# Nanobody design against a bacterial HEPN domain protein

The target is a bacterial HEPN domain-containing protein, and the binder is a nanobody of 118 residues.

Target sequence: MDIQKVKNYWLEEAEDDLRVMYHLFESRDYSYALFFGHLTAEKILKALYVVRNKEHAPYSHNLERVAVLSGIELTDDMSSQLEKISRYNIESRYPDDMREFRKLCTEEFTQNEISQIEEIFKWVRSMLI

Starting nanobody: QVQLVESGGGLVRPGGSLRLSCAASGSIDSIFALGWYRQAPGKQRELVARIIIADYLQYADSVKGRFTISRDNAKNAVYLQMNSLKPEDTAVYYCNAELYSYPPKNYWGQGTQVTVSS

This is the structural model for those sequences.
Amino acid sequence: MDIQKVKNYWLEEAEDDLRVMYHLFESRDYSYALFFGHLTAEKILKALYVVRNKEHAPYSHNLERVAVLSGIELTDDMSSQLEKISRYNIESRYPDDMREFRKLCTEEFTQNEISQIEEIFKWVRSMLI
Amino acid sequence: QVQLVESGGGLVRPGGSLRLSCAASGSIDSIFALGWYRQAPGKQRELVARIIIADYLQYADSVKGRFTISRDNAKNAVYLQMNSLKPEDTAVYYCNAELYSYPPKNYWGQGTQVTVSS
Repeated sequence: MDIQKVKNYWLEEAEDDLRVMYHLFESRDYSYALFFGHLTAEKILKALYVVRNKEHAPYSHNLERVAVLSGIELTDDMSSQLEKISRYNIESRYPDDMREFRKLCTEEFTQNEISQIEEIFKWVRSMLI
Repeated sequence: QVQLVESGGGLVRPGGSLRLSCAASGSIDSIFALGWYRQAPGKQRELVARIIIADYLQYADSVKGRFTISRDNAKNAVYLQMNSLKPEDTAVYYCNAELYSYPPKNYWGQGTQVTVSS
């Protein structure tokens, strides 16, 4: 397995999803913006996993678990943020839950969550440099 | 360590144009976003325009259609073309580099004055 090639795949995918997150926010598609924010966080953590463990990333969508498996010592605050962002995976939501989630995703709420996703992205990316 | 060197400010009449330049040096591979903020007297510093990774451009609503941010990757420079300047654009303009880091780190230039006056 070419570790750098697999790492770059996940990193480039994460960067692409980050770009999509920004475009969806500008279009006022707030819940979908946070869904892509979740994807970018998942993919950047998988890039770190590959570098740290020298094997393909697990098929997990649990951000906290992937972070721990990548050798990150999580504070309670970071663990809570990753758990929260994991819940933005809208593919697993029932229609009633999606309706409630969309109501939660105001412009202000979504902007604040995007800022937290950016912090996670910048943080994990710094471990890849 | 990132160093930012700004130029291009000055005095201009309403409706005029200026072009700001910012050259980045040092640990440039660690830059997440590069761009411009401004601070008018008695106001908080606010985003004007910045370029984020993958060439995503962000603009303040007050400058859309009038200002254009661009970059020269070979020179590690970012430019702000400011057209149709208004008195409300009068401020100190700061180049900013935001890094991949936790907690977030920012580097700032010393600022360049832009004055739009009759």

The site is a helical surface that includes the target's Glu15 to Glu26 and Glu118 to Ser126. The nanobody approaches it with its three binding loops, CDR1, CDR2 and CDR3. Numbering runs sequentially along each chain and follows no antibody scheme.

All structures and binding outcomes here are computed predictions, not measurements. Each design makes substitutions in the template, the best nanobody so far, and is compared with it.

## 1. Y56N and Y102I

Problem: What are Y56N and Y102I predicted to do to binding?

Solution: They greatly impair predicted binding. In the template, Tyr56 in CDR2 rests against target Tyr22 and His23, and Tyr102 in CDR3 against target Trp123. The variant has no reliable pose. Losing both aromatic rings may explain this, but their effects cannot be separated. The template stays.

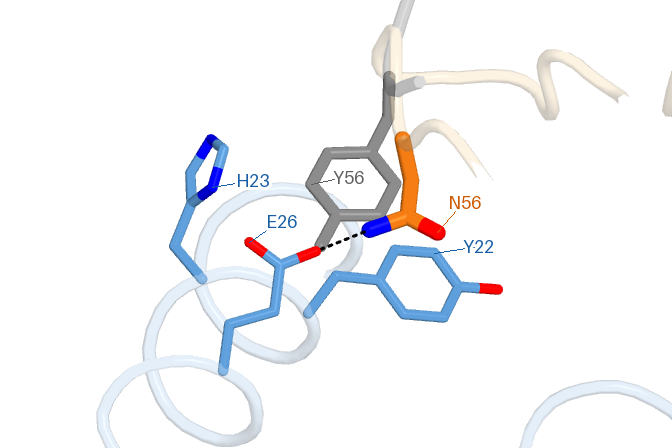
Y56N near target Tyr22, His23 and Glu26, with the old side chain gray, the new one orange and target residues blue. Each close-up shows one of several predicted models, with close polar atoms joined by dashes; the text follows the consensus of the predictions, so the two can differ.

## 2. Y100T and S101V

Problem: Is the Y100T, S101V variant predicted to strengthen or weaken binding?

Solution: It is predicted to weaken it sharply. In the template's CDR3, Tyr100 spans target Phe121, Lys122, Arg125, Ser126 and Ile129, while Ser101 forms a backbone-to-backbone hydrogen bond with target Lys122. The variant cannot be placed with confidence. Threonine probably covers too little surface, and branched valine may strain the loop. Neither is kept.

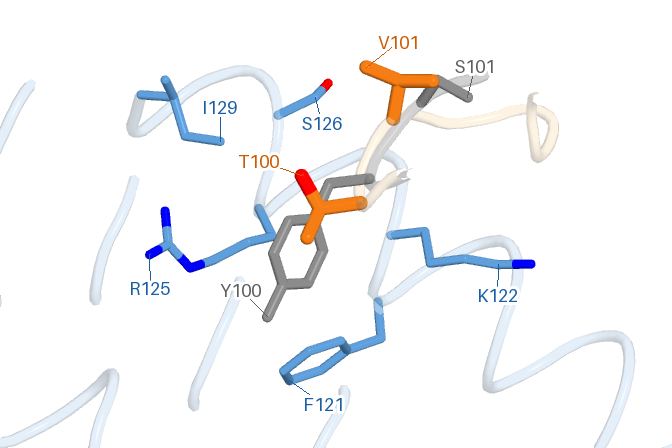
Y100T and S101V, laid onto the template's pose, near target Phe121, Lys122 and Arg125.

## 3. F32L and Y56F

Problem: Do F32L and Y56F weaken the modelled interaction?

Solution: Yes, severely. The template's Phe32, in CDR1, lies against target Phe121 and Lys122, and its Tyr56 against target Tyr22 and His23. Leucine lacks the flat ring, and phenylalanine lacks the hydroxyl. Either loss could matter, but no dependable pose emerges to show which. The template is unchanged.

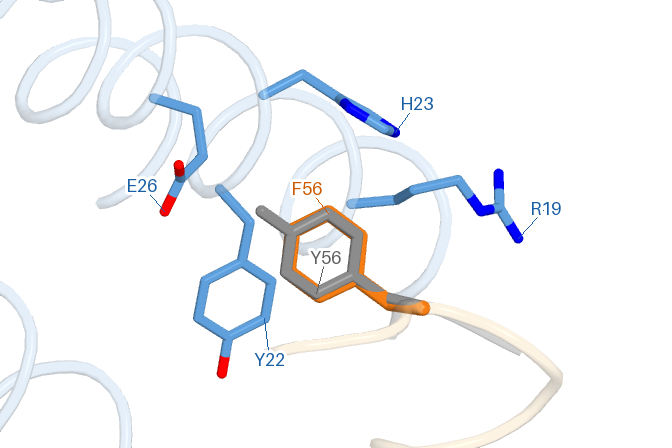
Y56F, laid onto the template's pose, near target Tyr22, His23 and Glu26.

## 4. L99K and Y100H

Problem: With L99K and Y100H, would the binder be expected to hold the target more firmly?

Solution: No, it is expected to hold far less firmly. Binder Leu99 only grazes target Lys122, whereas Tyr100 covers a broad patch. The variant's placement is uncertain. Histidine may be too small for that patch, and the added lysine may be repelled by target Lys122 and Arg125. Both are dropped.

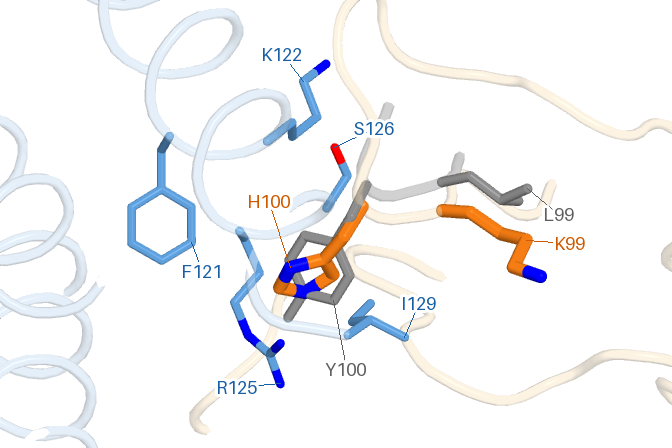
Y100H and L99K, laid onto the template's pose, near target Phe121, Lys122 and Arg125.

## 5. R50K and Y56H

Problem: How do R50K and Y56H affect predicted binding?

Solution: They greatly enhance it. In CDR2, Arg50 brushes target Glu118, while its replacement makes no lasting contact. His56 keeps target Tyr22, gives up His23 and gains a hydrogen bond to Glu26. Binder Phe32 now reaches target Leu18, and binder Ile53 and Asp55 meet target Arg19, although Ile53 leaves target Phe121. The new bond or the resettled loops may help, but neither substitution is isolated. This design becomes the template.

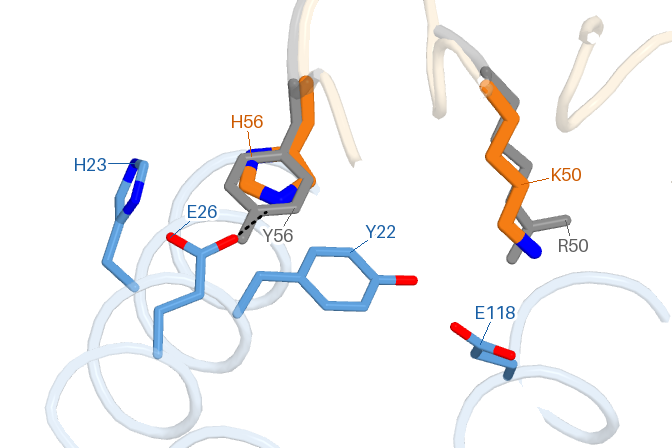
Y56H and R50K near target Tyr22, His23, Glu26 and Glu118.

## 6. I53L and H56Y

Problem: Is the I53L, H56Y variant predicted to bind more strongly or more weakly?

Solution: It is predicted to bind more strongly. Like isoleucine, Leu53 touches target Glu15, Leu18 and Arg19, but it also reaches Phe121. The restored Tyr56 retains target Tyr22 and the hydrogen bond to Glu26, and adds Arg19 and His23. This wider coverage plausibly outweighs the packing lost between binder Phe32 and target Glu118, and between binder Asp55 and target Arg19. This is the new template, with Lys50 carried forward.

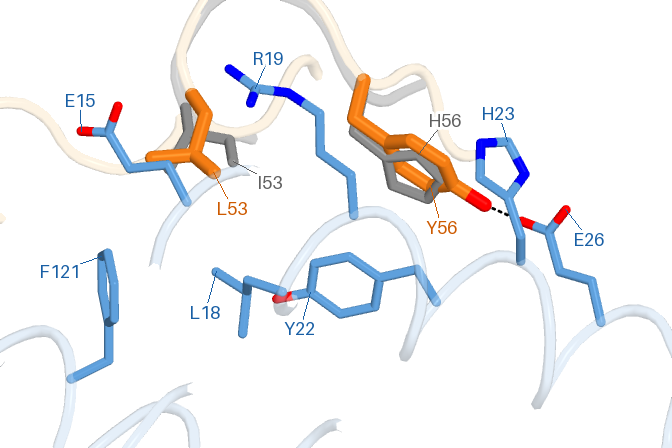
I53L and H56Y near target Leu18, Arg19, Tyr22, Glu26 and Phe121.

## 7. S30R and L53I

Problem: Do S30R and L53I loosen the predicted interaction?

Solution: Yes, greatly. In CDR1, Arg30 reaches target Ile129, where serine has no steady contact. Ile53, however, loses target Arg19, and the salt bridge from binder Asp55 to that arginine disappears. Leucine's shape may seat CDR2 better, though earlier templates tolerate isoleucine and Arg30 could be responsible. The template stays.

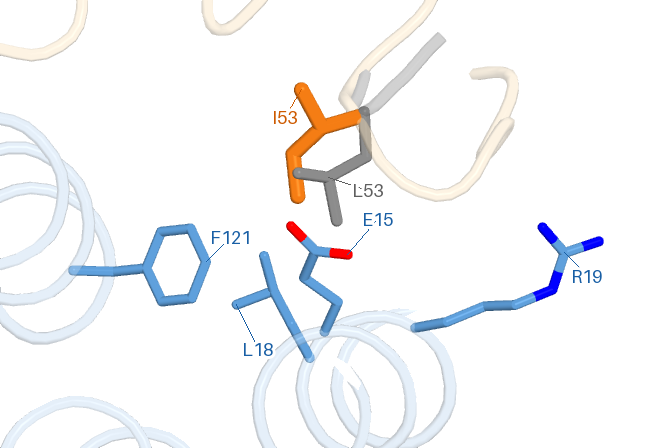
L53I near target Glu15, Leu18, Arg19 and Phe121.

## 8. Y56N and Y100L

Problem: Would Y56N and Y100L give a firmer modelled grip?

Solution: No, the modelled grip is much looser. Asn56 keeps only target Tyr22 and loses the hydrogen bond to Glu26. Leu100 falls short of target Ser126 and Ile129. The pose shifts, binder Leu53 leaves target Leu18 and Arg19, and binder Ser101 loses its backbone bond. The smaller side chains seem unable to anchor the loops, and neither is kept.

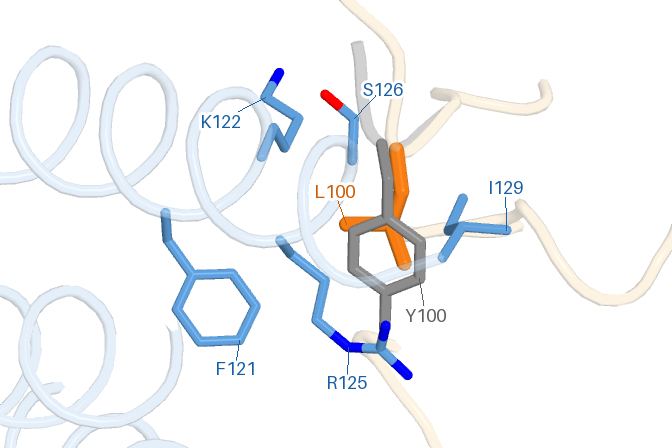
Y100L near target Phe121, Lys122, Arg125, Ser126 and Ile129.

## 9. L53V and Y100N

Problem: What do L53V and Y100N do to predicted binding?

Solution: They impair it severely. The template's Leu53 and Tyr100 both touch target Phe121. Valine is shorter than leucine, and asparagine is small and polar, so both probably leave nonpolar surface uncovered. No trustworthy pose is available to confirm this. The template is retained.

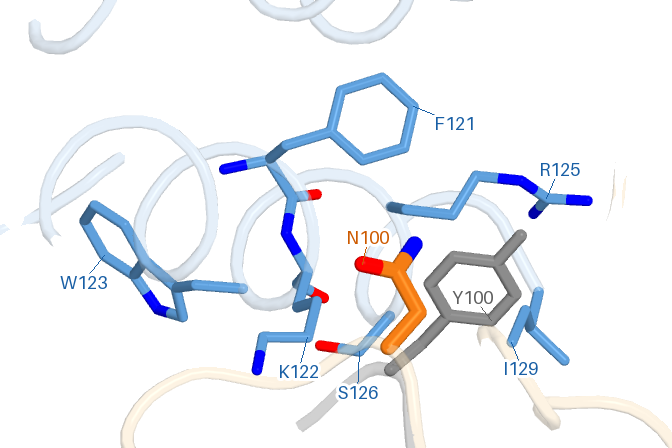
Y100N, laid onto the template's pose, near target Phe121, Lys122 and Arg125.

## 10. D55Y and Y56H

Problem: Is the D55Y, Y56H variant predicted to strengthen or weaken binding?

Solution: It is predicted to weaken it greatly. Tyr55 lies against target Arg19 and Tyr22 and hydrogen bonds to the Arg19 backbone, but sacrifices aspartate's salt bridge. His56 still bonds to target Glu26 but loses Arg19 and His23. Binder Leu53 leaves target Glu15 and Arg19, and binder Phe32 trades target Leu18 for Glu118. Since His56 works in design 5, the lost charge or added bulk at 55 is a reasonable suspect. Both are discarded.

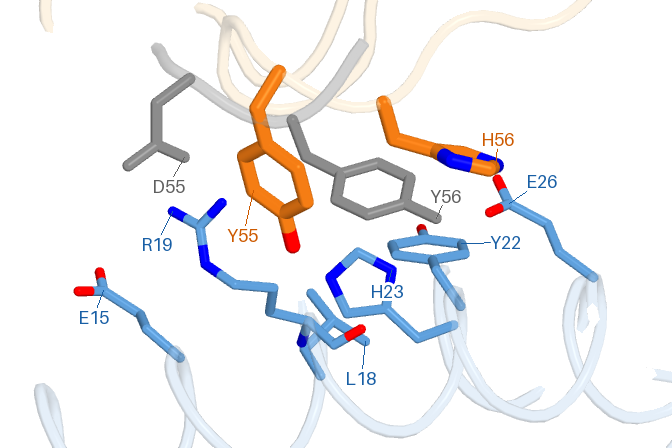
Y56H and D55Y near target Arg19, Tyr22, His23 and Glu26.

## 11. E98D and S101A

Problem: Do E98D and S101A weaken the modelled interaction?

Solution: No, the modelled interaction tightens. In CDR3, the shorter Asp98 preserves the salt bridge to target Lys122 and also nestles against it. Ala101 lacks serine's backbone hydrogen bond and only skims target Lys122, Trp123 and Ser126. Binder Tyr56 gains packing against target Glu26. A more compact charge pair may help, but the contacts do not fully explain the gain. Both substitutions enter the template.

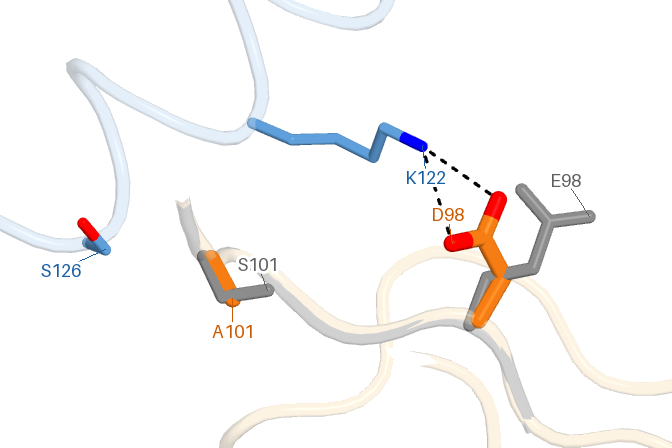
S101A and E98D near target Lys122 and Ser126.

## 12. L53N and L99F

Problem: With L53N and L99F, would the predicted hold be firmer?

Solution: No, the predicted hold is far weaker. Asn53 retains only target Glu15, abandoning Leu18, Arg19 and Phe121. Phe99, like leucine, hardly meets target Lys122. The pose moves, and binder Tyr56 loses packing against target Arg19 and Glu26. A polar amide probably suits the largely nonpolar patch around position 53 poorly. The template stays.

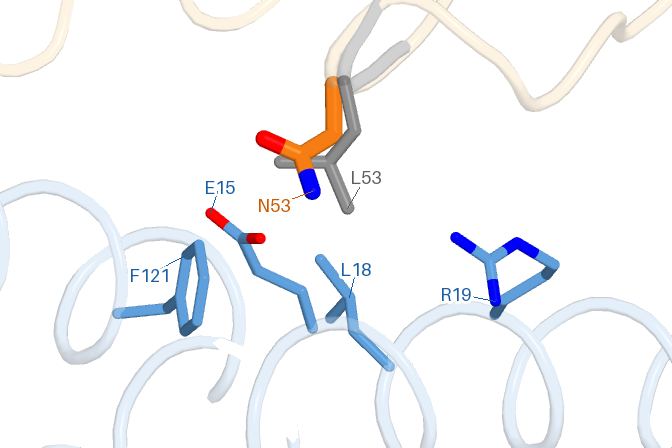
L53N near target Glu15, Leu18, Arg19 and Phe121.

## 13. F32N and Y100Q

Problem: What effect are F32N and Y100Q predicted to have on binding?

Solution: They greatly impair predicted binding. The template's Phe32 and Tyr100 both cover target Phe121 and Lys122. The variant adopts a different pose, in which Asn32 hydrogen bonds to target Asp16 and touches Val20, and Gln100 also meets Asp16. Without these rings, the binder apparently loses its footing on the original patch. Neither substitution is kept.

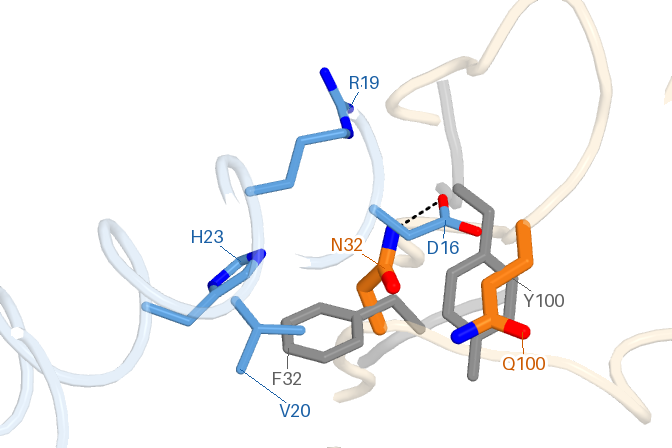
F32N and Y100Q near target Asp16 and Val20, with the old binder laid onto the new pose.

## 14. L53T and Y56D

Problem: Is the L53T, Y56D variant predicted to bind more strongly or more weakly?

Solution: It is predicted to bind much more weakly. The template's Leu53 touches target Leu18 and Phe121, and its Tyr56 now hydrogen bonds to target His23 as well as Glu26. The variant finds no convincing pose. Threonine offers less nonpolar surface, and aspartate may repel Glu26. The template stands.

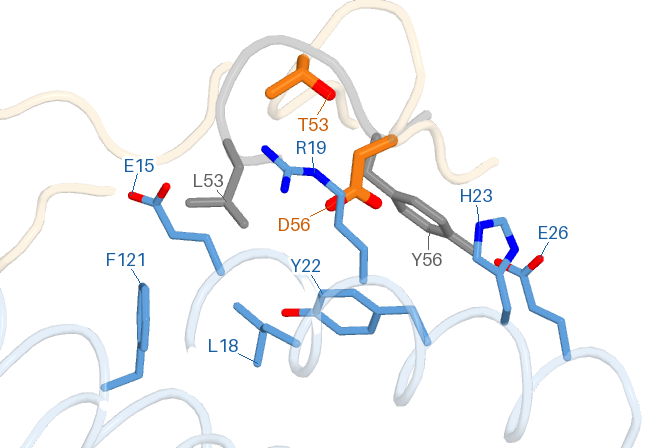
Y56D and L53T, laid onto the template's pose, near target Leu18, Tyr22, Glu26 and Phe121.

## 15. F32Y and Y56E

Problem: Do F32Y and Y56E weaken the predicted interaction?

Solution: Yes, drastically. The template's Phe32 sits among target Leu18, Glu118, Phe121 and Lys122, where an added hydroxyl may not fit. Glu56 replaces a hydrogen-bonding ring with a negative charge near target Glu26. With the pose unresolved, both explanations remain tentative. The template is unchanged.

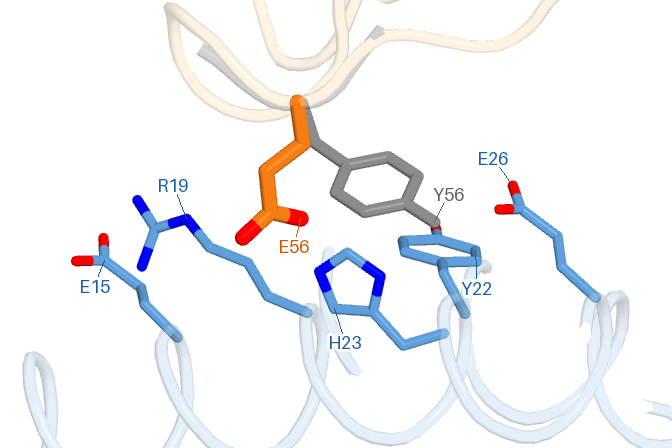
Y56E, laid onto the template's pose, near target Tyr22, His23 and Glu26.

## What this target wants from a binder

Design 11 is the best overall, carrying R50K, I53L, E98D and S101A. Its predicted binding is far better than the starting nanobody's, and its interface is modelled with confidence.

Final sequence: QVQLVESGGGLVRPGGSLRLSCAASGSIDSIFALGWYRQAPGKQRELVAKIILADYLQYADSVKGRFTISRDNAKNAVYLQMNSLKPEDTAVYYCNADLYAYPPKNYWGQGTQVTVSS

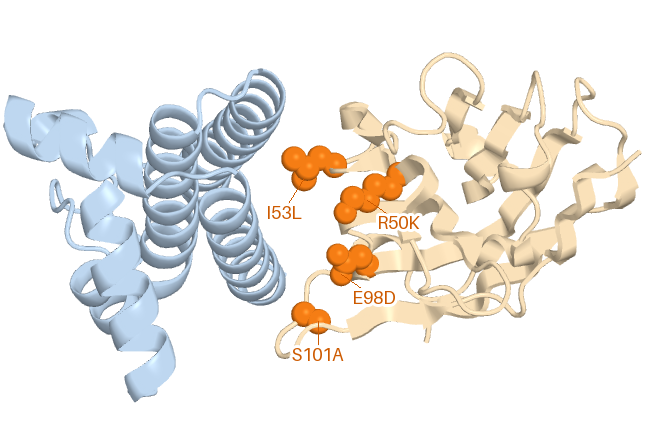
The final complex, with the target pale blue, the binder pale orange and side chains that differ from the start as orange spheres.

Because substitutions come in pairs, single-position preferences are inferences. The predictions favor binder Phe32 and Leu53 against target Leu18 and Phe121, and binder Tyr100 across target Phe121, Lys122, Arg125 and Ser126. At binder position 56, they favor a ring that can lie against target Tyr22 and hydrogen bond to Glu26, with tyrosine covering more than histidine.

They also favor acids facing the target's basic residues: Asp55 opposite Arg19, and Asp98 opposite Lys122. The favored design has Lys50 and a small Ala101, while binder Ile52, Tyr102 and Pro104 support the interface at target Tyr22, Trp123 and Glu119, respectively.

The predictions argue against smaller or more polar residues at binder positions 32, 53 and 100, against giving up the acid at 55, and against an amide or a negative charge at 56.